Designing a minibinder against a NarL/FixJ family response regulator

A phenylalanine projects from a strand of the target, beside a helix that mixes small hydrophobic side chains with aspartates. It marks the site studied here, on a DNA-binding response regulator of the NarL/FixJ family from the Rhizobium/Agrobacterium group. All structures are models, and the effects on binding are computed estimates that no experiment has checked.

Target sequence, possibly a single domain of the protein: MQINDFFYLLEKKILIMDGHEGVCDASKRQFALSGVSIIGPVASVKDVSRAVSFHEPDAVIIDIRADDCDIVEIADRLDNLKIPFVFAAISTNKRDFVREGFNLNGDVAELRKITRALFLNAVSDVIP

Starting binder, 64 residues: SRERNLRLAEQLYDYFKRKGYLNVSLRIVKGDDGEYYYEVEAYPPADSEDRRRRPPMHVVLEAQ

A model of the two together, with the target as the first chain:
Amino acid sequence: MQINDFFYLLEKKILIMDGHEGVCDASKRQFALSGVSIIGPVASVKDVSRAVSFHEPDAVIIDIRADDCDIVEIADRLDNLKIPFVFAAISTNKRDFVREGFNLNGDVAELRKITRALFLNAVSDVIP
Amino acid sequence: SRERNLRLAEQLYDYFKRKGYLNVSLRIVKGDDGEYYYEVEAYPPADSEDRRRRPPMHVVLEAQ
Repeated sequence: MQINDFFYLLEKKILIMDGHEGVCDASKRQFALSGVSIIGPVASVKDVSRAVSFHEPDAVIIDIRADDCDIVEIADRLDNLKIPFVFAAISTNKRDFVREGFNLNGDVAELRKITRALFLNAVSDVIP
Repeated sequence: SRERNLRLAEQLYDYFKRKGYLNVSLRIVKGDDGEYYYEVEAYPPADSEDRRRRPPMHVVLEAQ
């Protein structure tokens, strides 16, 4: 195992709420190298609630492009459960990104933005 | 769809305001690719006594 900028991810569990594309292989590989367990993908409020109860994830990534999901209801439930989350565009194409948004698309720099937002305090620059 | 994206951006804006986030904004911005996007930003209170950590929210949705 290689220790790097993702040291804070070791043994973390991340739940993916994804409406249709799934997480690309490059992102899955980077998660595995960082010691992260991926839960899901799940696609409904009910399935998110079930996965949270059963797996107790440390964080959630909500696919902003999920068409059939009530994204706001999912966010509200996670907020009530005090589980950190972000909204991200999930895709299998590195070119499919928006500057300043969160993108889970196989690009390591984009993945770093997400994981730092979920687990590090961006306001203080302190690494926990 | 683009109509779905505007509705979602407005819902997220209202949601973040209701949950007490700071500096909540909804903007239309032009990306480096020349396309337009809805951008919703929201920041948790800096001195929240909540026992959990809330990340800053940056949501970007295609506008056209």

That phenylalanine is the target's F87. The binder's first helix lies against it and the neighboring I64, I71 and V72, while its strands and loops reach the surrounding surface. Throughout, residues numbered 64 or higher are the target's, and lower numbers are the binder's. Each candidate is compared with the template, the best design so far, which is initially the starting binder. Mutations come in pairs, so their separate effects can only be inferred.

1. The candidate carries R4K and P55D, and predicted affinity falls sharply. In the template, helix residue R4 hydrogen-bonds to the target backbone at I64 and A66, and loop residue P55 rests on V86 and A117. Lysine may not span both backbone sites, and aspartate brings charge to a nonpolar contact, but the candidate has no reliable pose to confirm either idea.

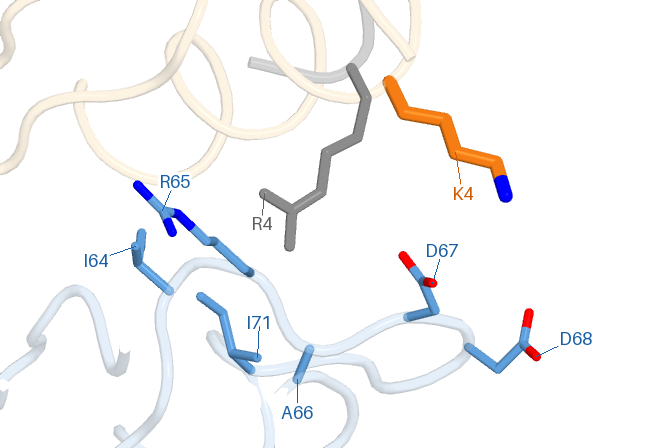
R4K near target I64, A66 and D68, with the old side chain gray, the new one orange and target residues blue. Here and below, any dashes link polar atoms that lie close in one sampled model; a bond that most other predictions lack is treated as absent in the text.

2. With L8Q and D32R, predicted affinity falls steeply, and the binder's placement is uncertain. The helix loses a leucine that lies against I64 and I71, while a loop trades its salt bridge to the target's R99 for a like charge. Either could be costly.

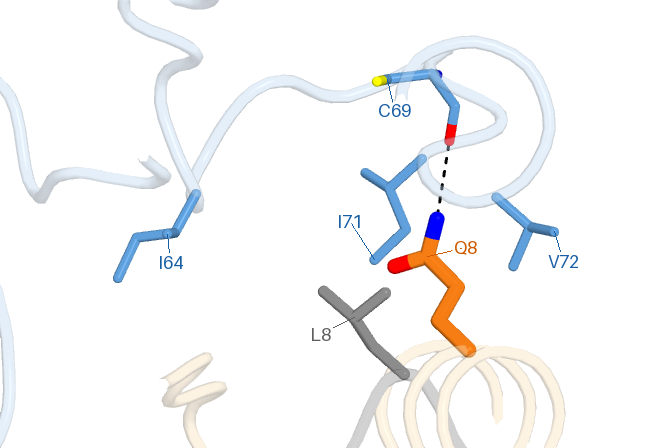
L8Q near target I64, I71 and V72.

3. F16R and E39K bring a large fall in predicted affinity, again without a dependable pose. Lysine on the second strand could relieve the repulsion between E39 and the target's E100. Any benefit is probably outweighed by placing a charge where helix residue F16 meets F87.

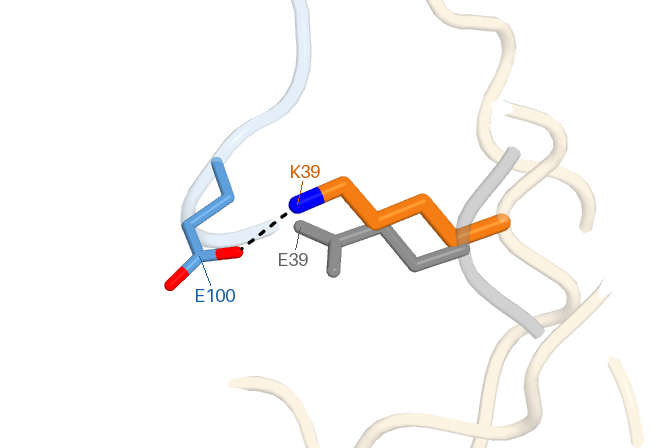
E39K near target E100.

4. Predicted affinity falls with L8A and R53S. Loop residue R53 only grazes P84, N121 and A122, so the likelier cause is that alanine cannot fill the space L8 occupies beside I64 and I71. The modeled pose is too uncertain to verify this.

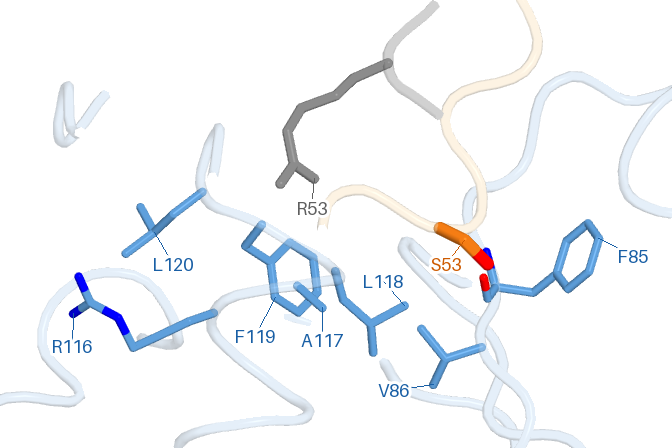
R53S, laid onto the template's pose, near target R116, A117, L118 and F119.

5. Y15M and D50E are introduced, and predicted affinity rises sharply. Methionine keeps the helix against V72, A75 and D76, although it gives up tyrosine's hydrogen bond to the A75 backbone. In the loop, E50 loses the salt bridge D50 made with K82. Meanwhile the binder's K19 settles against D76, and Y21 gains packing and a hydrogen bond with D79. A slimmer, flexible residue at 15 may let these neighbors fit better. This candidate becomes the template.

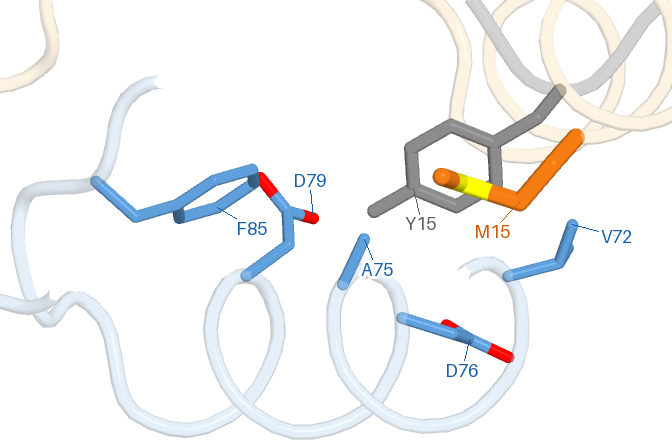
Y15M near target V72, A75 and D76.

6. Combining Y21R with E50T makes predicted affinity fall steeply. Arginine forms a salt bridge with D79, but loses the packing that tyrosine provides from its loop. T50 makes no lasting contact, and F16 comes off F87. An exposed ion pair, which competes with water, may be poor compensation for a well-seated ring.

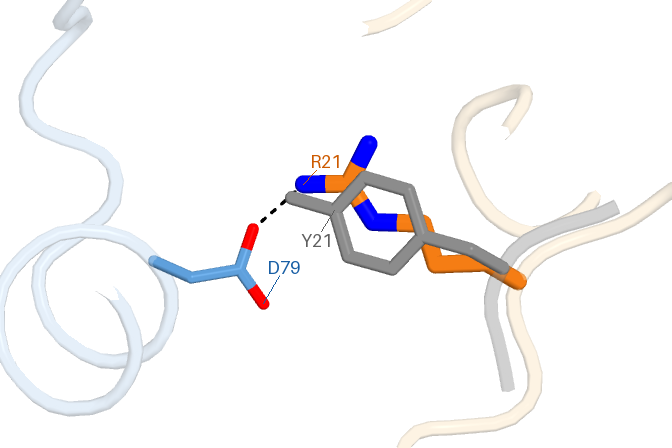
Y21R near target D79.

7. For L8I with M15Y, the fall in predicted affinity is large. Isoleucine scarcely reaches I64 and I71, suggesting that position 8 depends on shape as well as hydrophobicity. Tyrosine hydrogen-bonds to D76 but no longer packs against A75, and K19 loses its packing on D76.

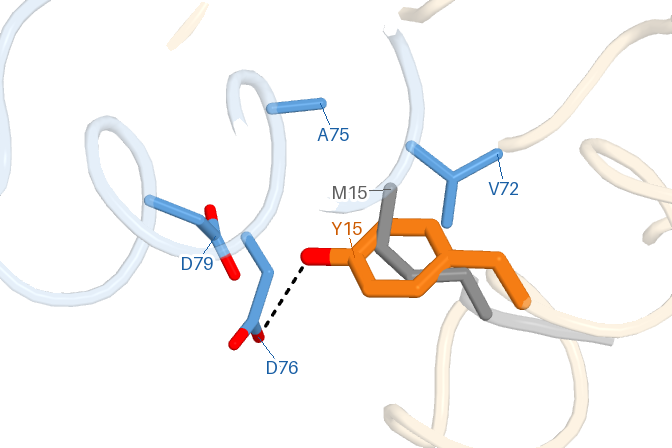
M15Y near target V72, A75 and D76.

8. Q11M and E50W come together, and predicted affinity rises. On the helix, Q11 only brushes V72, whereas methionine covers D68, C69 and V72. Tryptophan turns a marginal contact with K82 into a broad one with D79, K82, I83 and P84. Nearby, the binder's R52 gains hydrogen bonds to the backbone of A117, L118 and L120, though R53 and P55 each lose a contact. Both mutations plausibly help by burying more surface, and both pass into the new template.

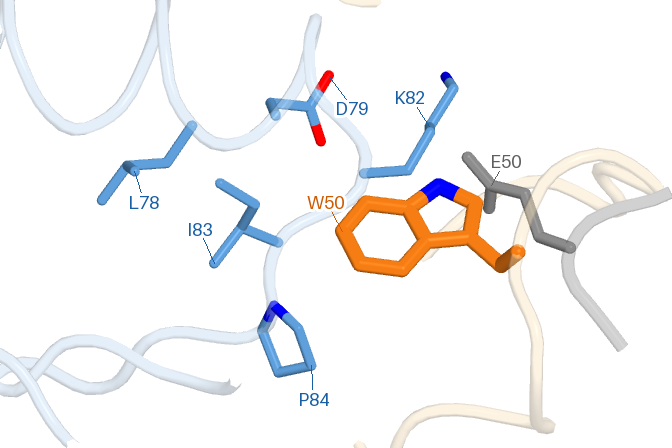
E50W near target D79, K82, I83 and P84.

9. Predicted affinity falls when E39R accompanies W50D. Arginine complements the target's E100 in charge but hardly reaches it. Aspartate loses all of tryptophan's contacts, and R52 releases A117, L118 and F119, which suggests that the ring helps position the loop.

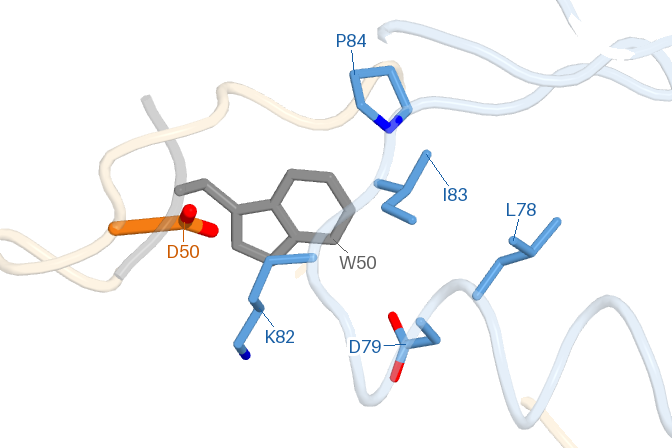
W50D near target D79, K82, I83 and P84.

10. The pair M15Y and R53N causes a steep fall in predicted affinity. Tyrosine recovers its hydrogen bond to the A75 backbone, yet K19 and Y21 lose their packing on D76 and D79, reversing the gains of candidate 5. This again suggests that the ring disturbs its neighbors. N53 also loses the backbone hydrogen bond that R53 makes with A122 in this template.

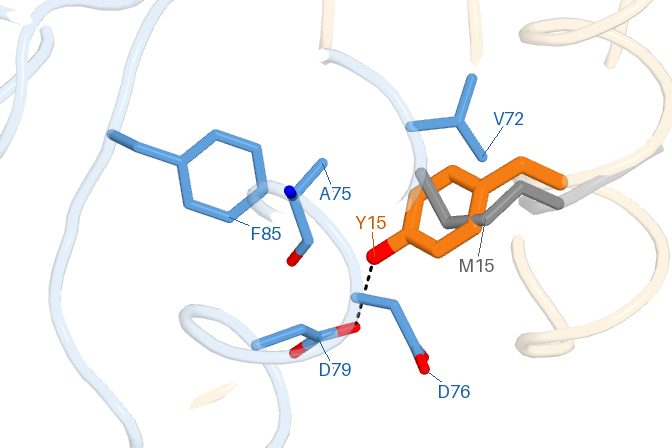
M15Y near target V72, A75, D76 and D79.

11. With L12V and M57S, predicted affinity falls far below the template's. Valine is too short to keep the helix's close contact with V72 and F87, and serine on the third strand leaves F85. M15 also slips from A75. Shortening both side chains probably leaves the hydrophobic center underfilled.

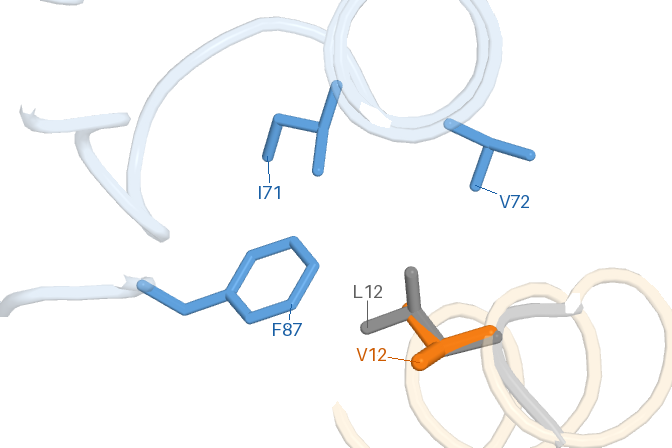
L12V near target I71, V72 and F87.

12. K19F is paired with Y37V, and predicted affinity falls heavily. At the end of the helix, K19 makes salt bridges with D76 and D79 and hydrogen-bonds to N80. Phenylalanine lies against A75, D76 and D79 but cannot supply these polar bonds. On the second strand, valine loses tyrosine's contacts with V98 and R99. The binder shifts, trading some helix contacts for others.

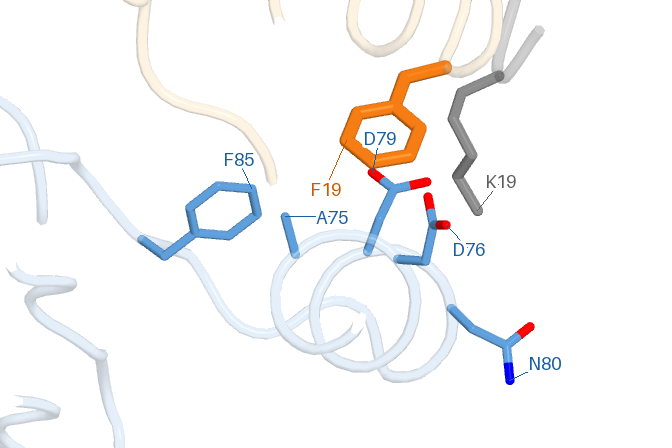
K19F near target A75, D76, D79 and N80.

13. A large fall in predicted affinity follows Y21H and Y37L. Histidine preserves the hydrogen bond to D79 without the packing, and leucine only skims R99 and E100. W50 and R52 also lose contacts. Tyrosine's broad ring appears useful at both positions.

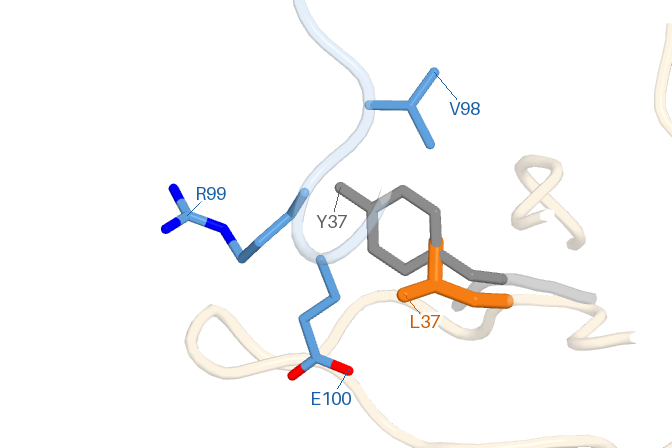
Y37L near target V98, R99 and E100.

14. Under R7Q and R53E, predicted affinity falls. Glutamine removes the helix's salt bridge to D68. E53 rests on N121 but lacks the backbone hydrogen bond to A122. The loop's contacts rearrange: R51 gains a salt bridge with D79, while D47 loses its own with K82. The new contacts apparently do not cover the losses.

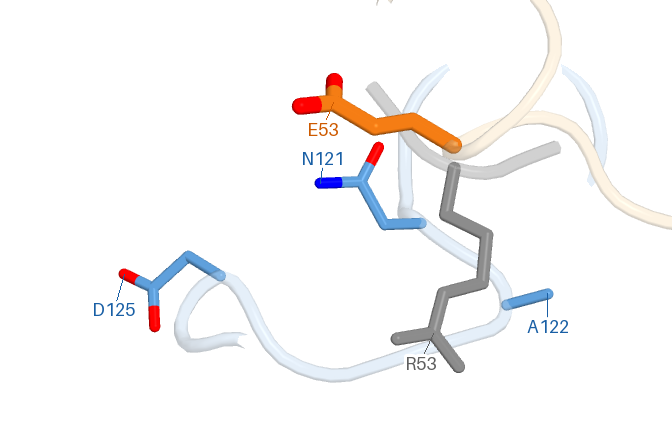
R53E near target N121, A122 and D125.

15. L8W and R52P make predicted affinity fall sharply and leave no trustworthy pose. Tryptophan may be too bulky where L8 now meets D68 and I71. Proline constrains the loop and cannot donate arginine's hydrogen bonds to the backbone of A117, L118 and L120.

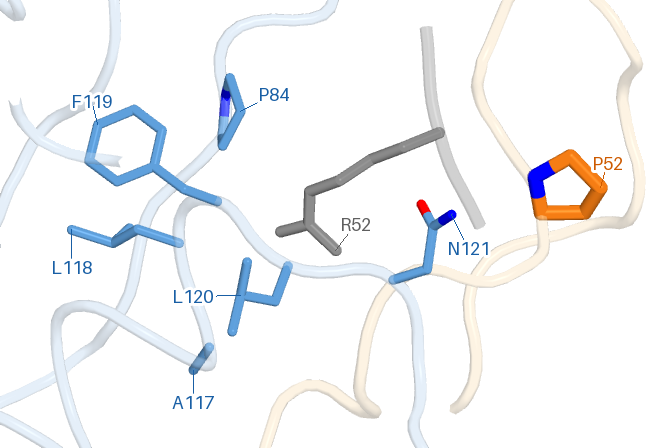
R52P, laid onto the template's pose, near target A117, L118, F119 and L120.

16. The mutations are Y21R and G31S, and the predicted affinity falls steeply. Serine on the first strand adds contact with E100, and arginine again pairs with D79. As in candidate 6, however, F16 leaves F87, and here the R18 salt bridge to D76 also breaks. The recurrence suggests that Y21 helps keep the helix seated.

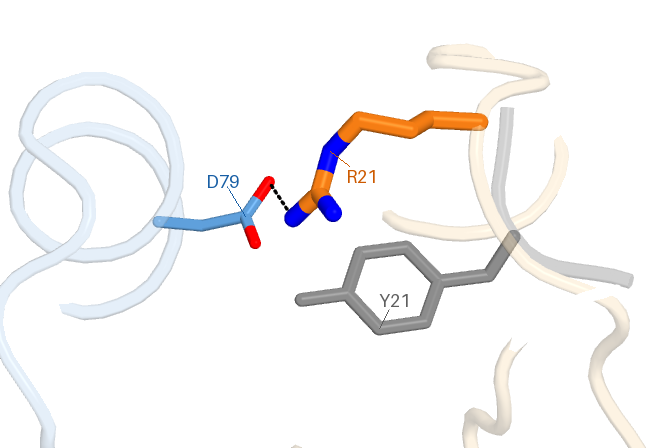
Y21R near target D79, with the template binder laid onto the new pose.

17. With D47E and E49Q, predicted affinity falls by a wide margin. E47 retains the salt bridge to the target's K82, but Q49 loses contact with that lysine, and W50 comes away from D79, K82 and I83. The contacts do not reveal why such conservative loop mutations dislodge the tryptophan.

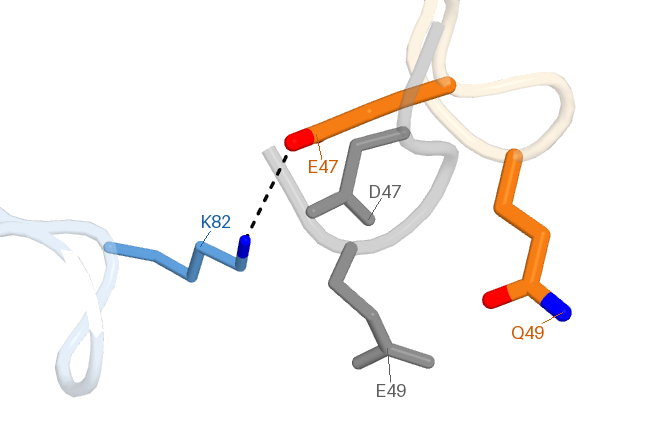
D47E and E49Q near target K82.

18. F16L and W50E give a sharp fall in predicted affinity. Leucine fails to maintain contact with F87, and glutamate only grazes K82. R52 again loses backbone hydrogen bonds, as in candidate 9, supporting the inference that W50 organizes this loop.

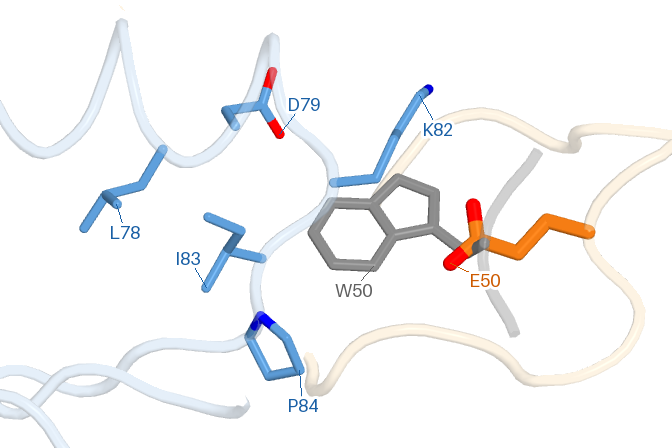
W50E near target D79, K82, I83 and P84.

The best design is candidate 8, which differs from the start by Q11M, Y15M and D50W. Its predicted affinity is far higher, and its interface is modeled with confidence.

Final sequence: SRERNLRLAEMLYDMFKRKGYLNVSLRIVKGDDGEYYYEVEAYPPADSEWRRRRPPMHVVLEAQ

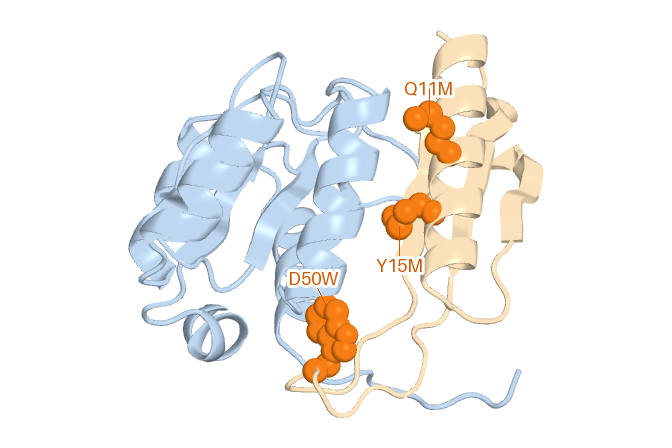
The final complex, with the target pale blue, the binder pale orange and the side chains that differ from the start as orange spheres.

The predictions favor a binder helix with a closely fitted hydrophobic face: leucines at 8 and 12 against the target's I71, V72 and F87, methionines at 11 and 15 flanking V72, and phenylalanine at 16 against F87. M57 extends this face to F85, and Y37 covers V98 and R99. At the acidic rim, the favored designs keep R4 and R7 beside D68, R18 and K19 beside D76, and Y21 against D79. In the long loop, they combine tryptophan at 50, spread over the target from D79 to P84, with D47 and E49 beside K82, R52 bonded to the backbone around L118, and R53 at A122.

The models disfavor shortened or polar side chains in the hydrophobic center, departures from leucine at 8, a return to tyrosine at 15, and trading the rings at 16, 21, 37 or 50 for smaller or charged groups. Although no mutation is tested alone, the pattern suggests that an added salt bridge or hydrogen bond seldom repays lost packing on this target.